Design review: a helical minibinder against a WXG100 family protein

The binder covered a long, mostly helical face of its target, a WXG100 family type VII secretion target protein from Micromonosporaceae. Aliphatic and aromatic side chains lined this surface, with several arginines among them and a tryptophan-bearing loop at one end. The 80-residue binder laid two helices along it.

Target sequence: MSTTEVSPDGLRNSAGRLIGVVERTDALLGAFQGRLDSVGAPWGNDELGAAIADVYQGAHAMVMNCYSSNLDTIDDYAERLDAAAFLFEEADAESRAQASALLDSQGWTRP

Starting binder sequence: SSDSDEEKKKAILEMIKVELEGLEEFLKFIDKHQKEVVEELKKHGLEEDVEKINSSLNSNKREIKAFMKFLRGLRDYLSS

Predicted starting complex, target first:
């Protein structure tokens, strides 16, 4: 299967889209947490309430922590794509500089 | 059950409703952005990373669905 041709701008655009995913997810999670906070803590201090609270809070935290780890991973992908864009630009600039120096040494750029 | 117990059940049912609604929205959002992330990684030939993030997000969605099933069962029990 052929891949999309690599370009620094294409890599940066993809990094930007991945950052957008992270930012939109953070906003959604913040709004979700805000709604939960507004309900409060309905559990009370009796044995039934404590048992429900323990299971509920543990399951909620586990789901959110697993997803937070996935957001970190997506953010890392964005950083890797930006780094690759920079490296491709550096390699391309070096290739042009070497070609220009070679032509100058042979007199091609001076009529 | 007492009047205090009924107030507590009602409050717990409201919390479950808010959690289920949020988790349903979140699950749909994960499906959408998973496609976006995979598309961007594939554009650049990062197929191993595609498999890694798909595995992680699919596991995360399974945990969300298990939590929602628990919440629905609790809701049904408290509402009976």
């Amino acid at each position: 299967m052929s891949t999309t041709e690599v370009s620094p701008d294409g890599l940066r655009n993809s990094a930007g889209r991945l950052i957008g995913v992270v930012e939109r997810t953070d906003a959604l999670l913040g709004a979700f947490q805000g709604r939960l906070d507004s309900v409060g803590a309905p559990w009370g201090n009796d044995e039934l309430g404590a048992a429900i609270a323990d299971v509920y809070q543990g399951a909620h935290a586990m789901v959110m922590n697993c997803y937070s780890s996935n957001l970190d991973t997506i953010d890392d992908y964005a950083e890797r794509l930006d780094a690759a864009a920079f490296l491709f630009e550096e390699a391309d600039a070096e290739s042009r500089a070497q070609a220009s120096a070679l032509l100058d040494s042979q007199g091609w750029t001076r009529p | 059950s007492s009047d205090s117990d009924e107030e507590k059940k009602k409050a717990i049912l409201e919390m479950i409703k808010v959690e289920l609604e949020g988790l349903e929205e979140f699950l749909k959002f994960i499906d959408k952005h998973q496609k976006e992330v995979v598309e961007e990684l594939k554009k650049h030939g990062l197929e191993e990373d595609v498999e890694k993030i798909n595995s992680s997000l699919n596991s995360n969605k399974r945990e969300i669905k298990a939590f929602m099933k628990f919440l629905r069962g609790l809701r049904d029990y408290l509402s009976s």

All structures here were predicted, and every binding outcome was computed from them rather than measured. Each mutant was built on and compared with the parent sequence, meaning the best design up to that point.

1. The mutant with F26A, F29Y, L41F and L71I behaved in prediction much like the parent sequence. A26 kept target Y67 but gave up L28, L29 and M64, while F41 added target L18 to its contact with Y77. Y29 still lay against target R24, T25 and L28, and I71 against Y56. Either the large ring at binder position 26 was dispensable or the other mutations offset its loss. None was kept.

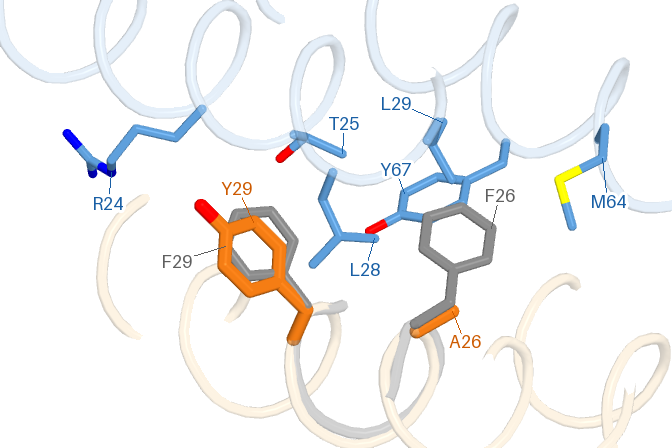
F29Y and F26A near target R24, T25, L28, L29, M64 and Y67, with old side chains gray, new ones orange and target residues blue. Throughout, dashed lines are the polar contacts of just the one model drawn; the discussion ignores those that don't recur across predictions.

2. When L23F and D49T were put into the binder, predicted affinity fell. F23 reached beyond target F32 to H60, V63 and M64, but binder E19 lost its own contact with F32. T49 stayed against target Y77 without the aspartate's backbone hydrogen bond to that residue or its salt bridge to R80. Crowding by the new ring or the change at 49 could have been responsible, and both were discarded.

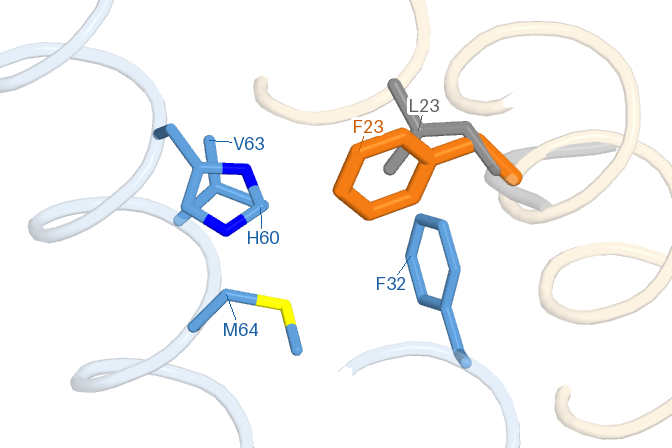
L23F beside target F32, H60, V63 and M64.

3. E25D and H44K in the binder greatly weakened predicted binding. One methylene shorter than glutamate, D25 lost the salt bridge to target R35 and only grazed L28. K44 retained target L11 and the hydrogen bond to S14 but lost L81. Placing a charged amine near these leucines may have been costly, though the contacts did not clearly account for so large a drop. The parent sequence stayed.

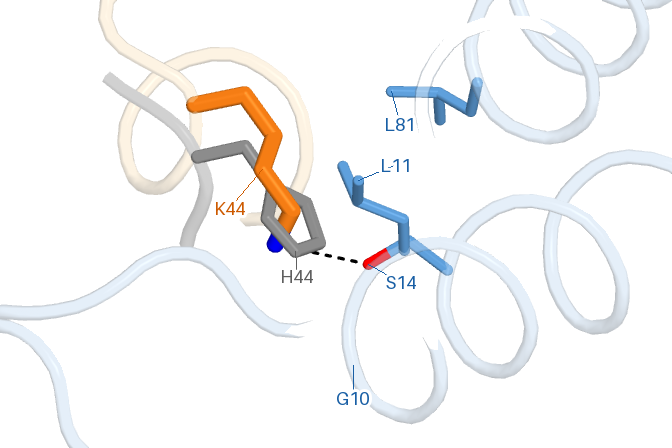
H44K with target G10, L11, S14 and L81.

4. The binder bearing L23N and V37A underperformed the parent sequence in the prediction. N23 traded nonpolar contact with target F32 for a hydrogen bond to Y67. V37 had sat among target L18, V21 and I74, whereas alanine scarcely reached L18. Leaving that hydrophobic patch underfilled was a plausible cause, although the pair was not separated. Neither mutation was retained.

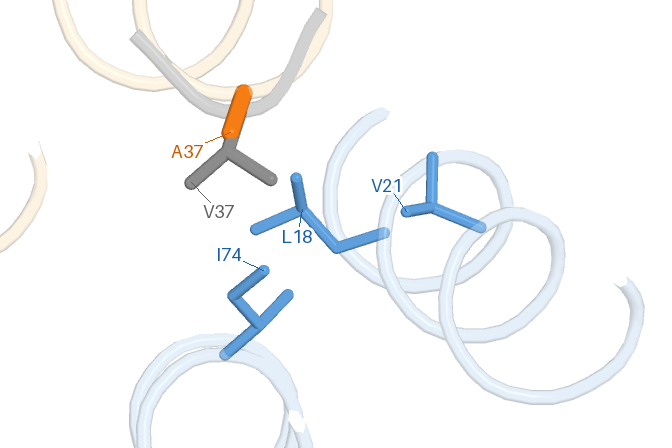
V37A facing target L18, V21 and I74.

5. Versus the parent sequence, the mutant with E36D and E40Y was predicted to bind worse. E36 had touched target V21 and paired with R24, but the shorter D36 held no stable contact. Y40 still covered target S14, R17 and L18, without the hydrogen bond to S14 or the salt bridge to R17. Lost reach at 36 or a bulky ring at 40 may have hurt, and both were set aside.

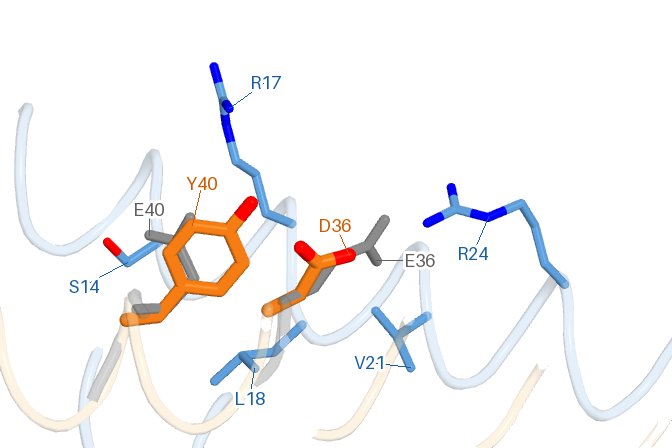
E40Y and E36D near target S14, R17, L18, V21 and R24.

6. The K8Q and F70W mutant was a keeper, predicted to bind the target better. K8 had only brushed the target loop, whereas Q8 hydrogen-bonded to D46 and the backbone of W43, a suitable role for an amide that can both donate and accept. The larger ring of W70 extended from target V55 to Y56. Either could have supplied the gain, and both entered the parent sequence.

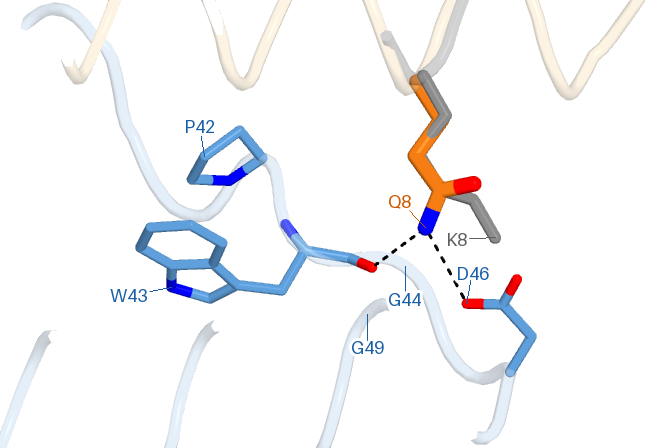
K8Q with target P42, W43, G44, D46 and G49.

7. The mutant with A11L and E40Q behaved as a binder equivalent to the parent sequence in the model. L11 touched target P42, as alanine had. Q40 preserved the hydrogen bond to target S14 and the packing against S14, R17 and L18, but lost the salt bridge. Binder E36 paired with target R17 instead, which may have compensated. The mutations were not carried forward.

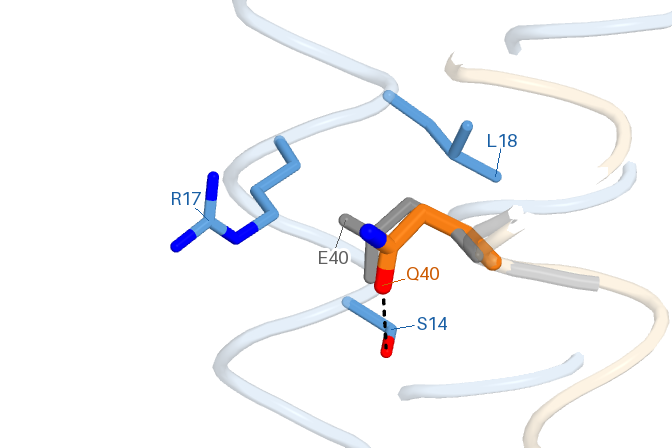
E40Q against target S14, R17 and L18.

8. With D3I, M15L, F26G and N60T in the binder, predicted affinity rose. I3 made a nonpolar contact with target L48, where aspartate had held nothing steadily. L15 covered the same target residues as methionine: V39, P42, W43 and Y56. G26 shed nearly all of the phenylalanine's packing, and T60 kept target C66 and the hydrogen bond to N70 while losing Y67. Nearby, binder E63 gained target C66 and binder I64 gained Y67. No single mutation could be credited, and all four joined the parent sequence.

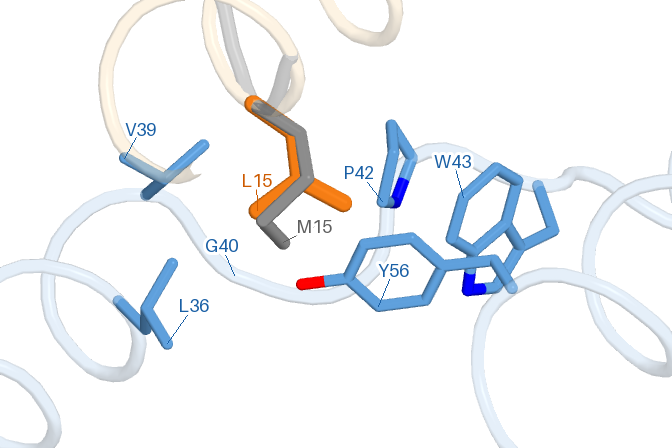
M15L among target L36, V39, G40, P42, W43 and Y56.

9. L23V and D49T in the binder weakened modelled binding. V23 still touched target F32. T49 again lacked the polar links to target Y77 and R80, and binder L41 also lost contact with Y77. Threonine at 49 had now appeared in two poorer mutants, perhaps because its branched side chain suits a helix poorly, but position 23 had changed both times. Neither mutation was kept.

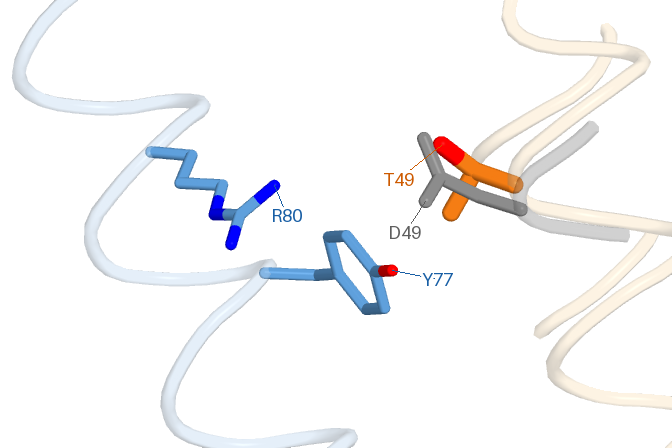
D49T beside target Y77 and R80.

10. The binder bearing E40I, K52D, L57I and I64T was predicted to perform like the parent sequence. I40 packed against target S14, R17 and L18 without polar bonds, and binder E36 again took up R17. Position 52 remained marginal to target Y77, I57 kept N70, and T64 loosened its hold on V63 and Y67. Packing alone appeared adequate at binder position 40 in this setting. The parent sequence was unchanged.

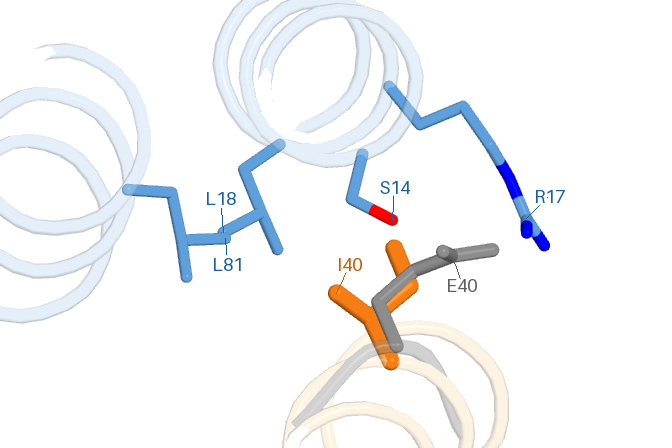
E40I with target S14, R17, L18 and L81.

11. Versus the parent sequence, the mutant with I12L, E19I, E36R and L74A was predicted to bind far worse. The complex could not be modelled reliably, so only the old contacts offered clues. E19 had packed against target F32 and L36 and hydrogen-bonded to Y56 and H60, bonds that an isoleucine side chain cannot make. E36R put a positive charge where glutamate had paired with target R24. Binder I12 had covered target P42 and W43, and binder L74 had touched I52. The cause remained uncertain, and all were rejected.

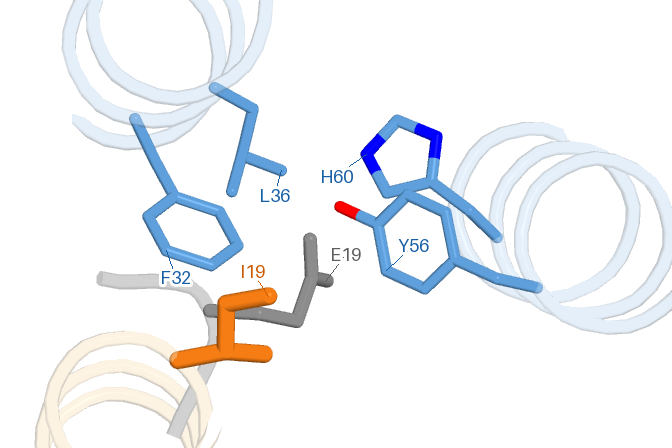
The site of E19I, with target F32, L36, Y56 and H60.

12. The Q8R and E40I mutant brought no predicted gain or loss. R8 kept the hydrogen bond to the backbone of target W43, packed against that residue and formed a salt bridge with D46. I40 again gave up its polar bonds, while binder E36 and E39 both paired with target R17. Arginine seemed a workable way to engage the loop, but the parent sequence stayed.

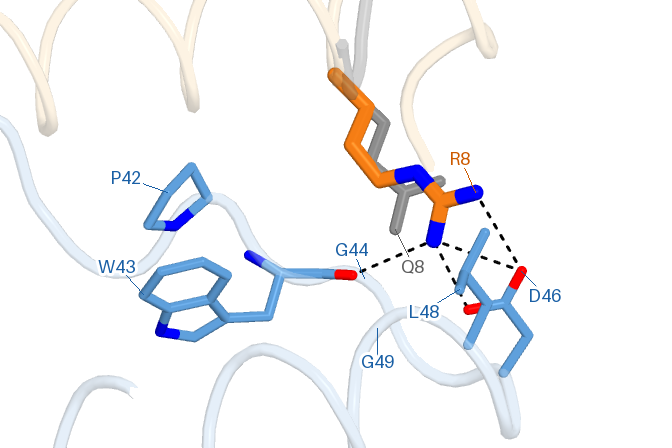
Q8R with target P42, W43, G44, D46, L48 and G49.

13. The mutant with I12E, D49M, K52M and L74F behaved as an equal of the parent sequence in prediction. E12 still lay against target P42 and W43, and F74 added W43 to its contact with I52. M49 replaced the polar bonds to target Y77 and R80 with packing, while M52 remained peripheral. The R80 salt bridge therefore looked replaceable, at least in this combination. None was adopted.

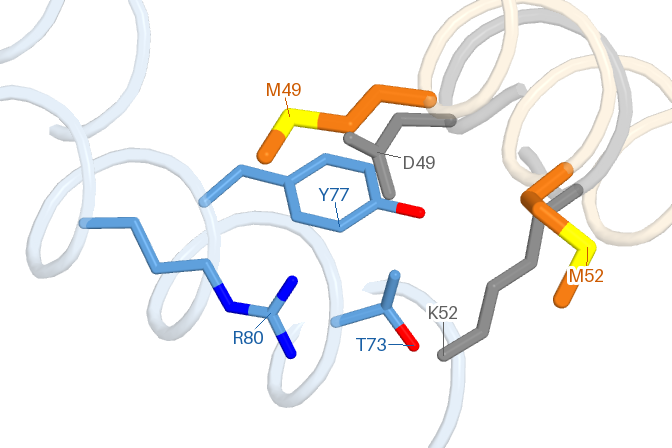
D49M and K52M near target T73, Y77 and R80.

14. When A11P and L23Q went into the binder, predicted affinity held. P11 kept target P42, despite proline's tendency to disturb helices. Q23 hydrogen-bonded to target Y67, as asparagine had in mutant 4, but also stayed against F32, probably thanks to its extra methylene. The parent sequence was retained.

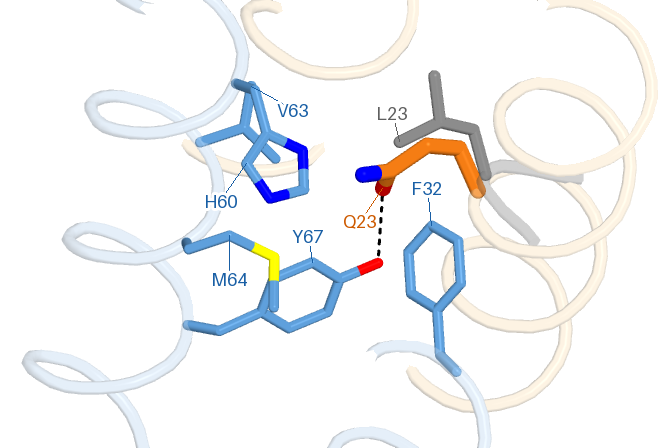
L23Q among target F32, H60, V63, M64 and Y67.

15. E19D and I53R in the binder reduced predicted binding. D19 kept target L36 and the hydrogen bond to Y56 but no longer reached F32 or H60. R53 left target T73 and Y77, kept I74 and hydrogen-bonded to N70, which binder L57 ceased to touch. The shortened acid or a charge at a formerly hydrophobic position could explain the decline. Both were dropped.

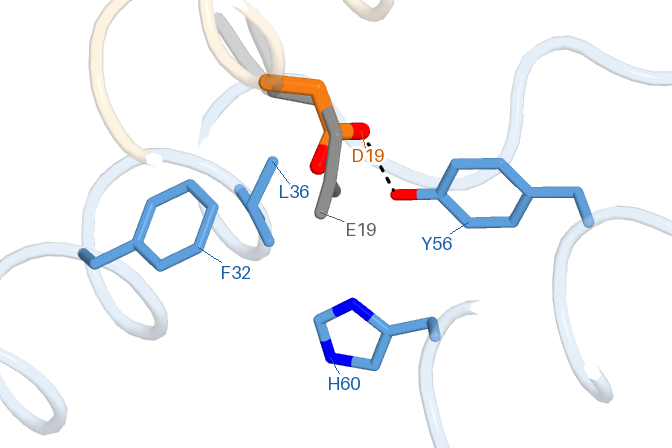
E19D facing target F32, L36, Y56 and H60.

16. The binder bearing S2G and L71F fell short of the parent sequence in the model. G2 lost a faint contact with target L48, and F71 touched target Y56 just as leucine had. The contacts did not explain the result, although a rigid ring may have fitted less well than leucine or isoleucine at 71. Neither mutation was kept.

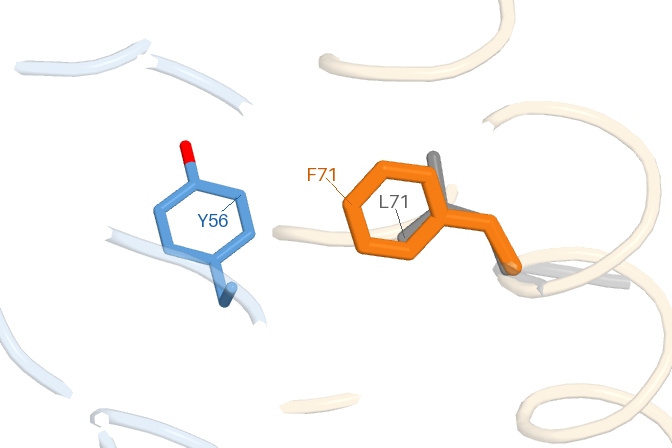
L71F against target Y56.

17. Versus the parent sequence, the mutant with E25V, V37I, H44P and L57S was predicted to bind about equally well. V25 kept target L28, and binder E21 took over the salt bridge to R35. I37 held target L18 and I74 but not V21, while S57 hydrogen-bonded to N70. P44 left target L11, S14 and L81 for T4 and V6. The original contacts at 25 and 44 thus appeared replaceable, suggesting that mutant 3 had suffered from its particular substitutions or a lack of compensation. The parent sequence stayed.

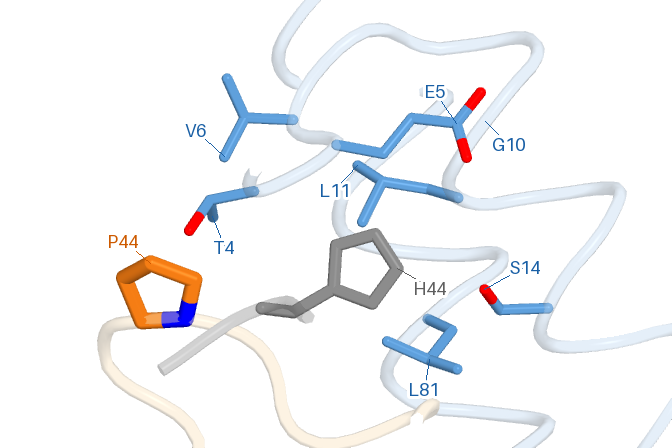
H44P with target T4, V6, L11, S14 and L81.

18. The I12L and D49N mutant showed neither gain nor loss in predicted binding. L12 preserved contact with target P42 and W43, making it an unlikely sole cause of the drop in mutant 11. N49 touched target Y77 without the backbone hydrogen bond or the R80 salt bridge, so losing those bonds probably did not by itself explain the threonine mutants. Neither mutation was carried forward.

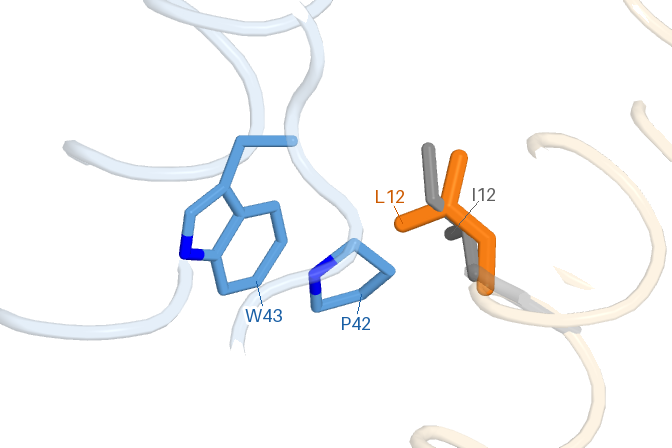
I12L beside target P42 and W43.

19. The mutant with L15K, E19Q, E36A and L41D behaved as a compromised binder in the prediction. K15 kept leucine's contacts and hydrogen-bonded to the backbone of target L36 and G40, but brought a charge into a largely nonpolar site. Q19 retained the hydrogen bonds to target Y56 and H60 while losing F32. A36 gave up the salt bridge to target R24, and D41 hardly reached Y77. Any of these could have contributed, and all were discarded.

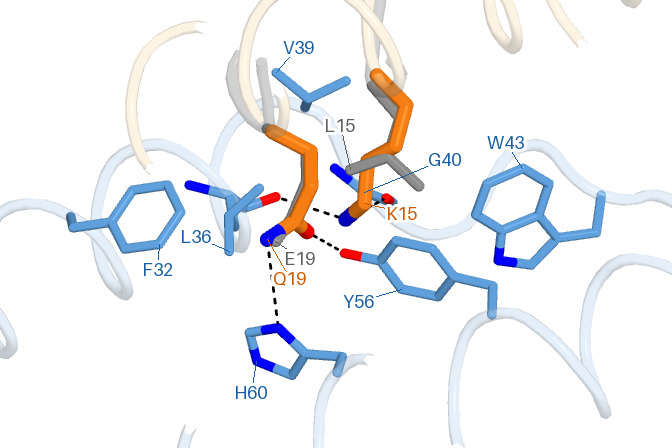
L15K and E19Q among target F32, L36, V39, G40, W43, Y56 and H60.

The best design overall was mutant 8, which carried D3I, K8Q, M15L, F26G, N60T and F70W relative to the start. It was predicted to bind better than the starting design, with a confidently modelled interface.

Final binder sequence: SSISDEEQKKAILELIKVELEGLEEGLKFIDKHQKEVVEELKKHGLEEDVEKINSSLNSTKREIKAFMKWLRGLRDYLSS

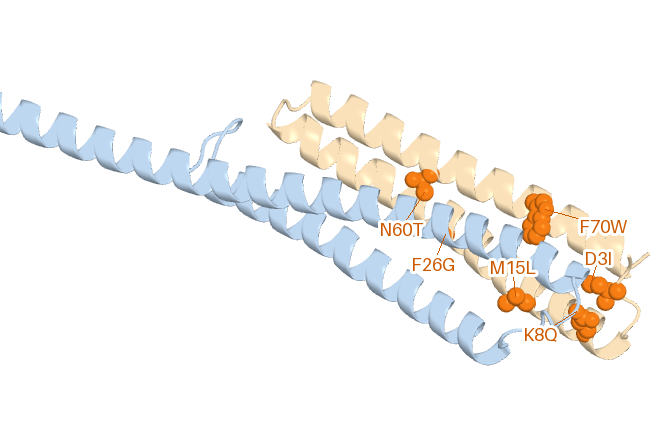
The whole final complex, with the target pale blue, the binder pale orange and side chains that differ from the start shown as orange spheres.

The predictions favored continuous nonpolar packing along this target, supported by polar side chains long enough to reach their partners. Because mutations always came in groups, the preferences at individual positions were inferences. At the loop end, they favored binder I3 against target L48, glutamine or arginine at 8 for target W43 and D46, and an uncharged residue such as leucine at 15. Around target Y56, the favored arrangement was aromatic binder F67 and W70 with an aliphatic residue at 71. Binder E19, spanning target Y56 and H60, looked especially worth preserving, since every mutant that changed it was predicted to bind worse.

Farther along, the predictions favored valine or isoleucine at binder 37 for target L18 and I74, hydrophobic residues at 41 and 53 near target Y77, and glutamate at 36 within reach of target R24 and R17. Binder positions 11, 12 and 40 accepted varied chemistry, position 26 needed no large side chain, and the salt bridges from 25, 40 and 49 were replaceable. The predictions argued against shortening glutamate to aspartate at 19, 25 or 36, introducing charge at 15, 41 or 53, and using alanine at 37, lysine at 44, threonine at 49 or phenylalanine at 23 or 71.